A phenylalanine on a loop of the target, a LIM zinc-binding domain-containing protein from a flatworm (Platyhelminthes), lay among other aromatic rings at one end of an extended binding site. An 89-residue minibinder ran its N-terminal loop across this patch and met the rest of the site mainly with its helices.

Target sequence: MSDSKMTGAESGEVFQCSNCEKSLVGQRYILNSEKPYCIDCYDANFTNSCAACGKRITSASKDLSFQDRHWHEACFVCTECKSSLADRPFATKDDAIFCPDCFDEKFAARCDGCGKTFKAAMRKYEYKGGAWHEECFLCAECHQPIGAKSFIPRGGDIICVQCYEDKFAQKCAKCEAVWKTYFI

Starting binder sequence: PPEWGRPRRNYTGLIAFFVAEGMRIDEDGRLVPYDPRQVPRARLADRVDDMEAILRDGELREYLLANRRSEEEVAEAERAFRRVIRSLQ

Structure prediction before any mutation:
């Protein structure tokens, strides 16, 4: 018991709160940067403010953090569905927080063919600012997926090379005749 | 643009609070263990997992050393922490 006497930076001074100067003898106290504080002064001056509710997260409360932002555990919920995001992946946007499902529904890019969102890691076709599922990136003439095939943009449409050659391109009859030796 | 991540627990306040609940300065200026019978069990009963993590991961030790507590004070605080955890189970 006697060997538990306080040591260090507080040696030789009256033992009191470093902010309000009330005695800490016989009281609970919190150390911060080697200085003692009463719990009330610690909670008022050295705790983080919750990004959701704006109130301080007192020393007795759980403090969840991401980057420079902090939340009470009970405040760390999806803005849309209110499910807890503690111990889960989440997204932030414009100071709001979202579970993955709600974020995708509210903000994820949508297929310009079918209007539905893209699932994570799904392959998508991008062209001139638009995005499509593989099965939604279709030739405007034959309505088949382009897939890995080449395509021709024409007006606002996408045309597969086969349809373009069949319906819109002029063919040089002489170039075909020269290429193929016809005699016999 | 959106920021994706996972939250992590910031234990700084909880460590300080648990130290304040586990150690105090007596009327003679000595650092002494708190009396487990005076611990507000209702405020700590759902905290046992946090207390175990803080103890297991060395975060209590790091906090106390950062505030210039001796190795002997660290060992005493760890023993007090274990006594509180046991009393809540």
């Amino acid at each position: 018991m006697s060997d538990s006497k306080m040591t260090g930076a507080e040696s030789g001074e009256v033992f009191q709160c470093s902010n309000c100067e009330k005695s800490l003898v016989g009281q609970r106290y919190i150390l911060n940067s080697e200085k003692p504080y009463c719990i009330d002064c610690y909670d008022a001056n050295f705790t983080n403010s919750c990004a959701a509710c704006g109130k301080r997260i007192t020393s007795a409360s759980k403090d969840l953090s991401f980057q420079d932002r902090h939340w009470h555990e009970a405040c760390f919920v999806c803005t849309e569905c209110k499910s807890s995001l503690a111990d889960r992946p989440f997204a932030t946007k414009d100071d709001a927080i979202f579970c993955p499902d709600c974020f995708d529904e509210k903000f994820a890019a949508r297929c310009d063919g079918c209007g539905k969102t893209f699932k994570a890691a799904m392959r998508k076709y991008e062209y001139k600012g638009g995005a499509w599922h593989e099965e939604c990136f279709l030739c405007a003439e034959c309505h088949q997926p382009i897939g890995a095939k080449s395509f021709i943009p024409r007006g606002g449409d996408i045309i597969c090379v086969q349809c373009y050659e069949d319906k819109f391109a002029q063919k040089c009859a002489k170039c075909e005749a020269v290429w193929k030796t016809y005699f016999i | 643009p959106p920021e994706w991540g996972r939250p992590r627990r910031n234990y700084t306040g909880l460590i300080a609070f648990f130290v304040a609940e586990g150690m105090r300065i007596d009327e003679d200026g000595r650092l002494v263990p708190y009396d487990p019978r005076q611990v507000p069990r209702a405020r700590l009963a759902d905290r046992v997992d946090d207390m175990e993590a803080i103890l297991r991961d060395g975060e209590l030790r790091e906090y106390l050393l950062a505030n210039r507590r001796s190795e002997e004070e660290v060992a005493e605080a760890e023993r007090a922490f274990r006594r509180v955890i046991r009393s809540l189970q």

Every structure and every effect described here came from computation, and none was measured in an experiment.

The first mutant changed binder glutamate 3 to histidine and tyrosine 63 to phenylalanine. Glu3 had shared a backbone hydrogen bond with target Thr92, and Tyr63 had bonded to the backbone of target Leu31. The pair appeared to leave predicted affinity lower. No reliable pose emerged. Loss of the tyrosine hydroxyl was a plausible cause, but the two mutations could not be separated.

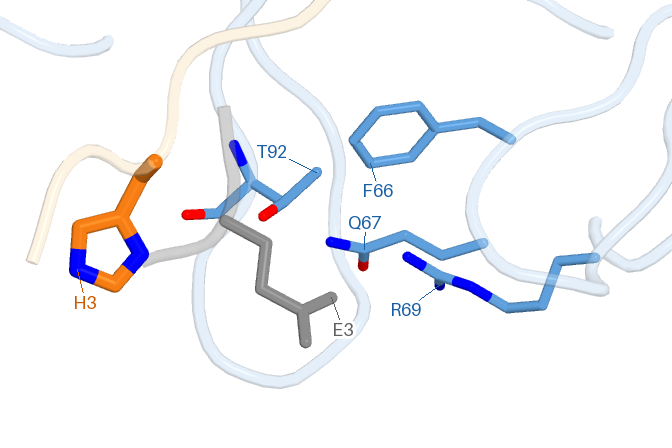
Glutamate 3 to histidine, with the old side chain gray, the new one orange, and target Phe66, Gln67, Arg69 and Thr92 blue. The close-ups each come from a single predicted structure, whose polar contacts are dashed; the text follows the consensus of the predictions, so the two can differ.

Binder arginine 6, which hydrogen-bonded to the backbone of target Asp87 and lay against Arg88 and Pro89, was changed to histidine. The complex was predicted to be looser than with the starting design. The mutant could not be placed with confidence; histidine was perhaps too short to reach the same carbonyl.

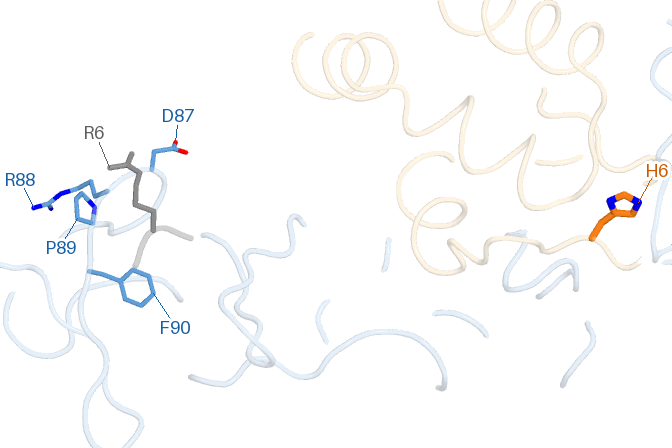
Arginine 6 to histidine, overlaid on the earlier pose near target Asp87, Arg88 and Pro89.

Arginine 30, on the binder's second strand, only grazed target Ser2 and was changed to tyrosine. The substitution reduced computed affinity. No dependable pose was found, and so slight an original contact did not explain the loss.

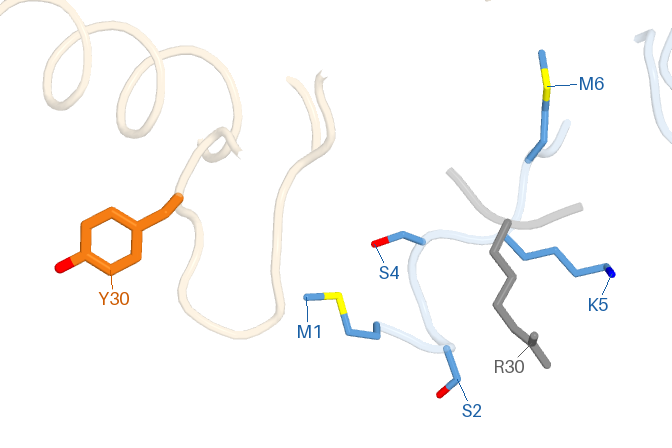
Arginine 30 to tyrosine, overlaid on the earlier pose near target Met1, Ser2 and Met6.

Glycine 5, in the binder's loop, paired its backbone with that of target Phe90 and was changed to proline. Judged against the starting design, the mutation improved predicted binding, and this mutant became the current lead. Pro5 kept the hydrogen bond and rested its ring on target Phe66 and Phe90. The added nonpolar contact, and perhaps a stiffer loop, apparently outweighed the contacts lost by binder Pro2, Glu3 and Trp4 with target Phe103, Thr92 and Phe90, respectively.

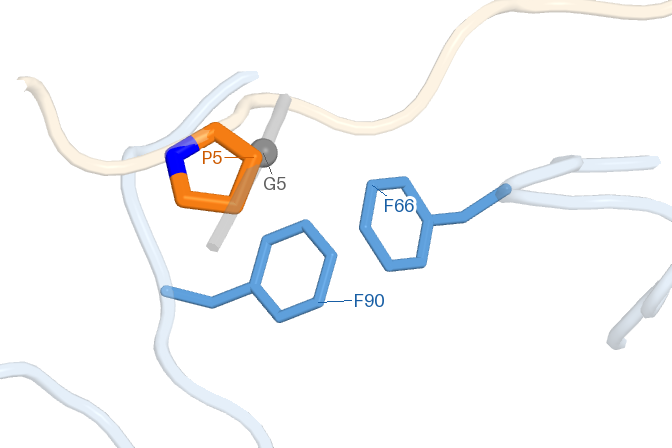
Glycine 5 to proline, beside target Phe66 and Phe90.

Binder arginine 6, still bonded to the target's Asp87 backbone and touching Pro89, was next changed to leucine. This was strongly unfavorable for modelled binding and left the pose uncertain. Leucine's side chain cannot donate a hydrogen bond, so this result and the histidine one suggested a need for both reach and a donor.

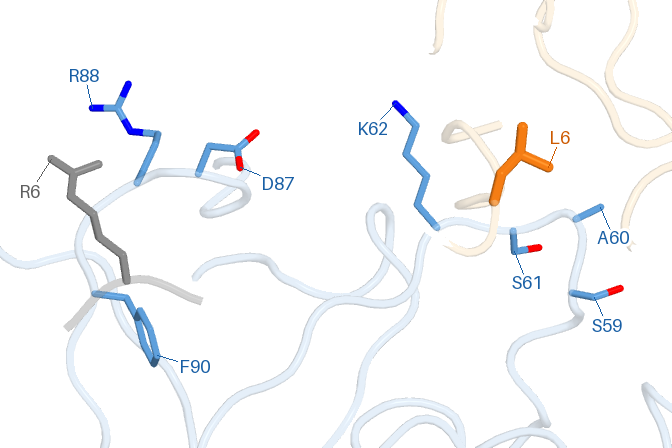
Arginine 6 to leucine, overlaid on the earlier pose near target Asp87, Arg88 and Phe90.

Further along the loop, asparagine 10 was changed to serine. Asn10 had lain against target Asp63, hydrogen-bonding to it through both backbone and side chain. The predicted interaction suffered greatly. No trustworthy pose remained, possibly because serine, although polar, was too short to reproduce the amide's bond.

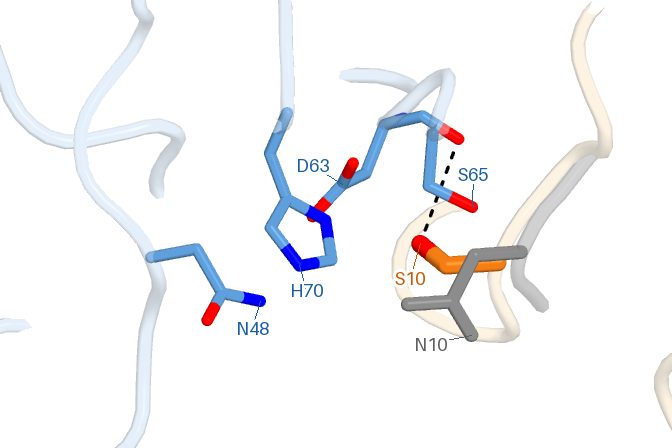
Asparagine 10 to serine, near target Asn48, Asp63, Ser65 and His70.

A double mutant changed binder proline 1 to glutamine and asparagine 10 to proline. Pro1 had no lasting partner, whereas Asn10 held target Asp63. Together the mutations seemed to leave computed affinity far lower, with no well-defined complex. Proline lacks both a backbone NH and a side-chain amide, which made position 10 the likelier cause, though it was not isolated.

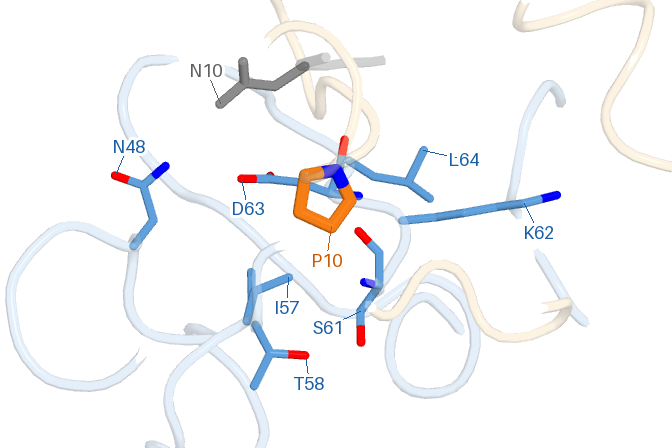
Asparagine 10 to proline, overlaid on the earlier pose near target Lys62, Asp63 and Leu64.

Phenylalanine 17, on the binder's first helix, covered target Ser59 and Ala60 and was changed to glutamate. The complex was expected to be far looser than with the current lead. Its geometry was unresolved, but a carboxylate would probably be costly to bury where the ring had been.

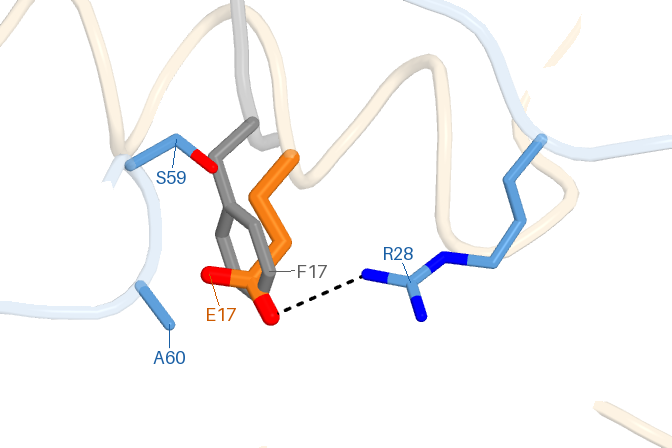
Phenylalanine 17 to glutamate, near target Arg28, Ser59 and Ala60.

Isoleucine 15 to valine and alanine 45 to arginine were introduced together, in the binder's first and second helices. Neither original residue touched the target consistently. The substitutions enhanced predicted affinity, and both were carried forward. The new side chains also made no steady contact, although binder Trp4 regained its packing against target Phe90. The effect was presumably indirect and could not be assigned to either mutation.

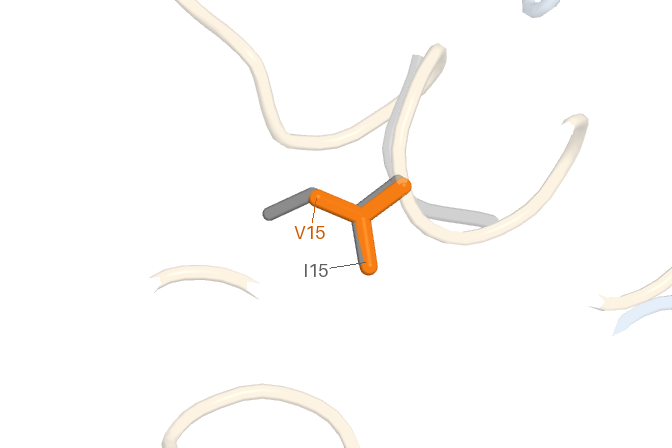
Isoleucine 15 to valine, with no target residue close enough to be drawn.

Binder asparagine 10, the partner of target Asp63, was then changed to lysine. Relative to the current lead, this conferred greatly diminished binding in the model, and no pose could be trusted. A positive charge might seem suited to an aspartate, but the site apparently depended on the size and bonding geometry of the amide.

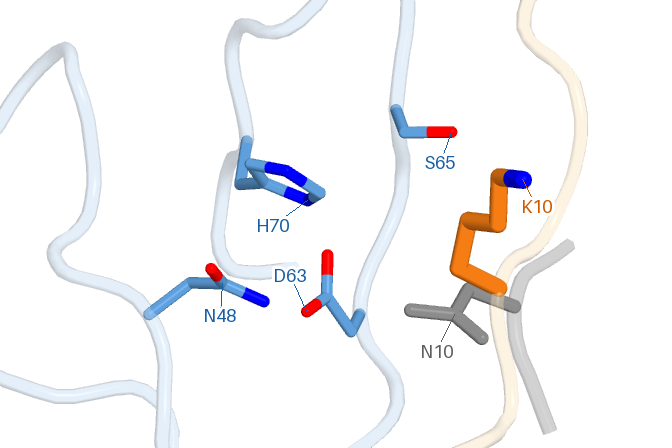
Asparagine 10 to lysine, near target Asn48, Asp63, Ser65 and His70.

Isoleucine 25, on the binder's first strand, leaned on target Tyr29 and was changed to tryptophan. The mutation was favorable for predicted binding and joined the current lead. Trp25 touched target Leu31 as well as Tyr29, suggesting that its broad ring covered more of this nonpolar surface.

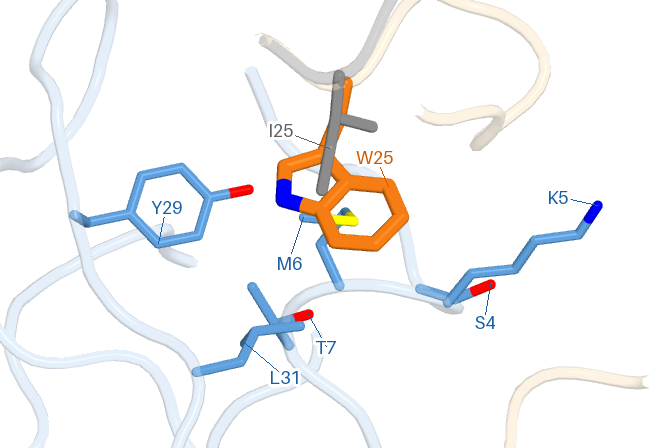
Isoleucine 25 to tryptophan, near target Met6, Tyr29 and Leu31.

The next mutant changed that tryptophan 25 to valine, and arginine 69, a binder loop residue that merely brushed target Met6, to phenylalanine. The computed interaction suffered. Val25 touched target Phe15 and Tyr29 but no longer reached Leu31, which Phe69 now met. Hydrogen bonds from binder Ala20 and Glu21 to target Arg28, and from binder Asn67 to target Ser33, disappeared. Losing the large ring at position 25 may have been responsible, but Phe69 could have contributed.

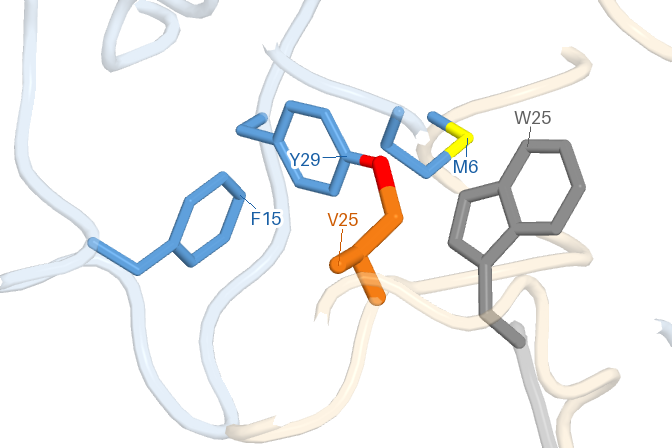
Tryptophan 25 to valine, with the earlier binder overlaid on the new pose near target Met6, Phe15 and Tyr29.

Glycine 22, in the binder's first helix and without a steady target contact, was changed to leucine. This appeared to leave predicted affinity higher, and the mutation was kept. Leu22 found no regular partner either, but binder Trp25 gained a hydrogen bond to target Tyr29. Leucine favors helices more than glycine does and may have steadied this region.

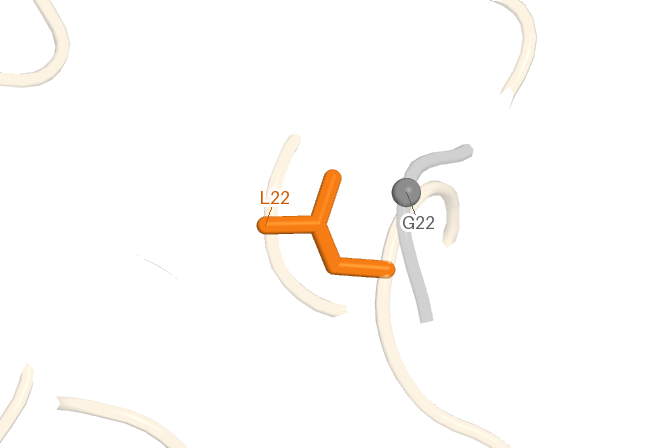
Glycine 22 to leucine, with no target residue near enough to be shown.

Tyrosine 63, on the binder's fourth helix, sat against target Leu31 and bonded to its backbone. With tryptophan in its place, the modelled complex was likely looser than with the current lead. Trp63 hardly met Leu31, and binder Asn67 lost both its contact with that residue and its bond to the target's Glu34 backbone. The bulkier ring probably fitted poorly, and like the earlier phenylalanine it lacked the hydroxyl.

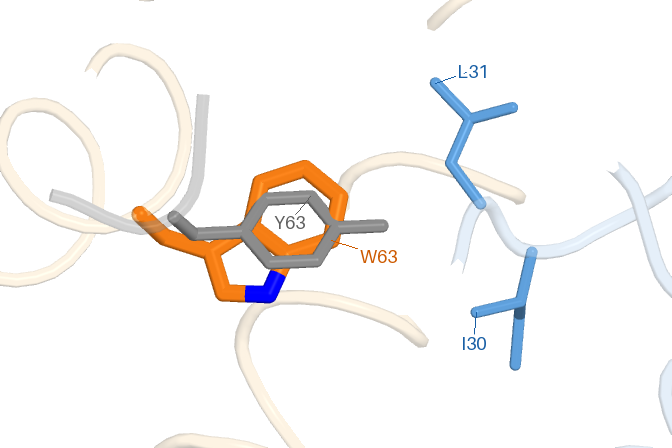
Tyrosine 63 to tryptophan, beside target Ile30 and Leu31.

Binder tryptophan 25, by now touching target Ala9, Phe15, Tyr29 and Leu31 and hydrogen-bonding to Tyr29, was changed to phenylalanine. The substitution was about neutral for predicted affinity, and tryptophan stayed. Phe25 lay against target Thr7, Tyr29 and Leu31 and kept its backbone's bond to Tyr29. An aromatic face therefore seemed to matter more than the indole's own hydrogen bond.

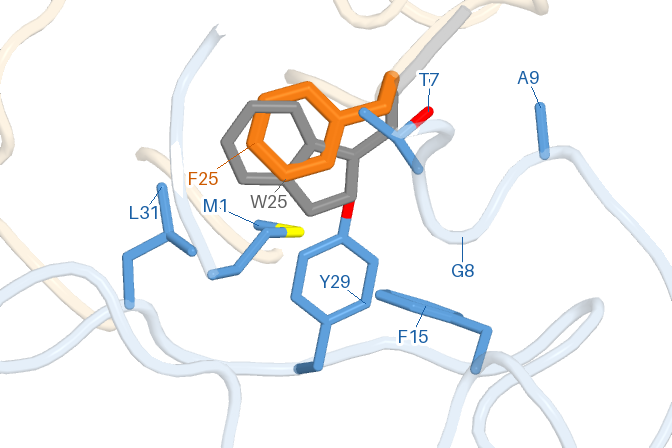
Tryptophan 25 to phenylalanine, near target Thr7, Ala9, Phe15, Tyr29 and Leu31.

Asparagine 10 to proline was also combined with tyrosine 34 to proline. These binder loop residues had engaged target Asp63 and Arg28, respectively. Against the current lead, the pair conferred much poorer predicted binding and gave no convincing pose. The other mutants at position 10 suggested that losing Asn10 was enough, leaving the part played by Tyr34 unknown.

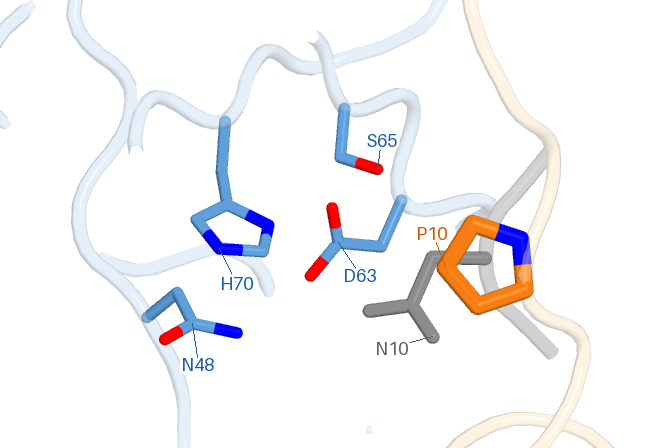
Asparagine 10 to proline, near target Asn48, Asp63, Ser65 and His70.

The best design thus carried glycine 5 to proline, isoleucine 15 to valine, glycine 22 to leucine, isoleucine 25 to tryptophan and alanine 45 to arginine. It was predicted to bind far better than the starting design, with a confidently modelled interface.

Final binder sequence: PPEWPRPRRNYTGLVAFFVAELMRWDEDGRLVPYDPRQVPRARLRDRVDDMEAILRDGELREYLLANRRSEEEVAEAERAFRRVIRSLQ

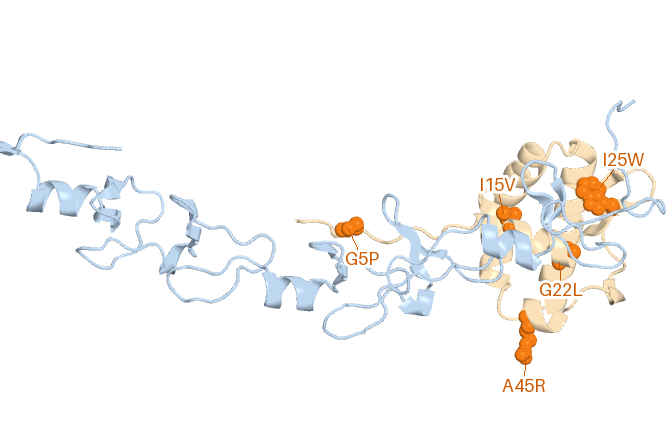
The final complex, with the target pale blue, the binder pale orange and the side chains that differ from the start as orange spheres.

The predictions favored a binder whose loop laid Trp4, Pro5 and Pro7 on the aromatic patch around target Phe90 and paired its backbone with target Phe90, Ser65 and Asp63. Within that loop they called for arginine's long hydrogen-bond donor at position 6 and asparagine's amide at position 10. Elsewhere they preferred binder Phe17 over target Ser59 and Ala60, tryptophan or phenylalanine at position 25 across target Tyr29 and Leu31, and binder Tyr63 with its hydroxyl on the Leu31 backbone. Salt bridges from binder Arg9 to target Glu73 and Asp87, binder Asp50 to target Lys62, and binder Arg68 to target Glu34 were present in the first and final designs but went untested.

Away from the interface, the predictions favored binder Leu22 and the pair Val15 and Arg45. They weighed against replacing Arg6 or Asn10, placing an acid at position 17, enlarging Tyr63 to tryptophan and, for reasons the contacts did not reveal, putting tyrosine at position 30.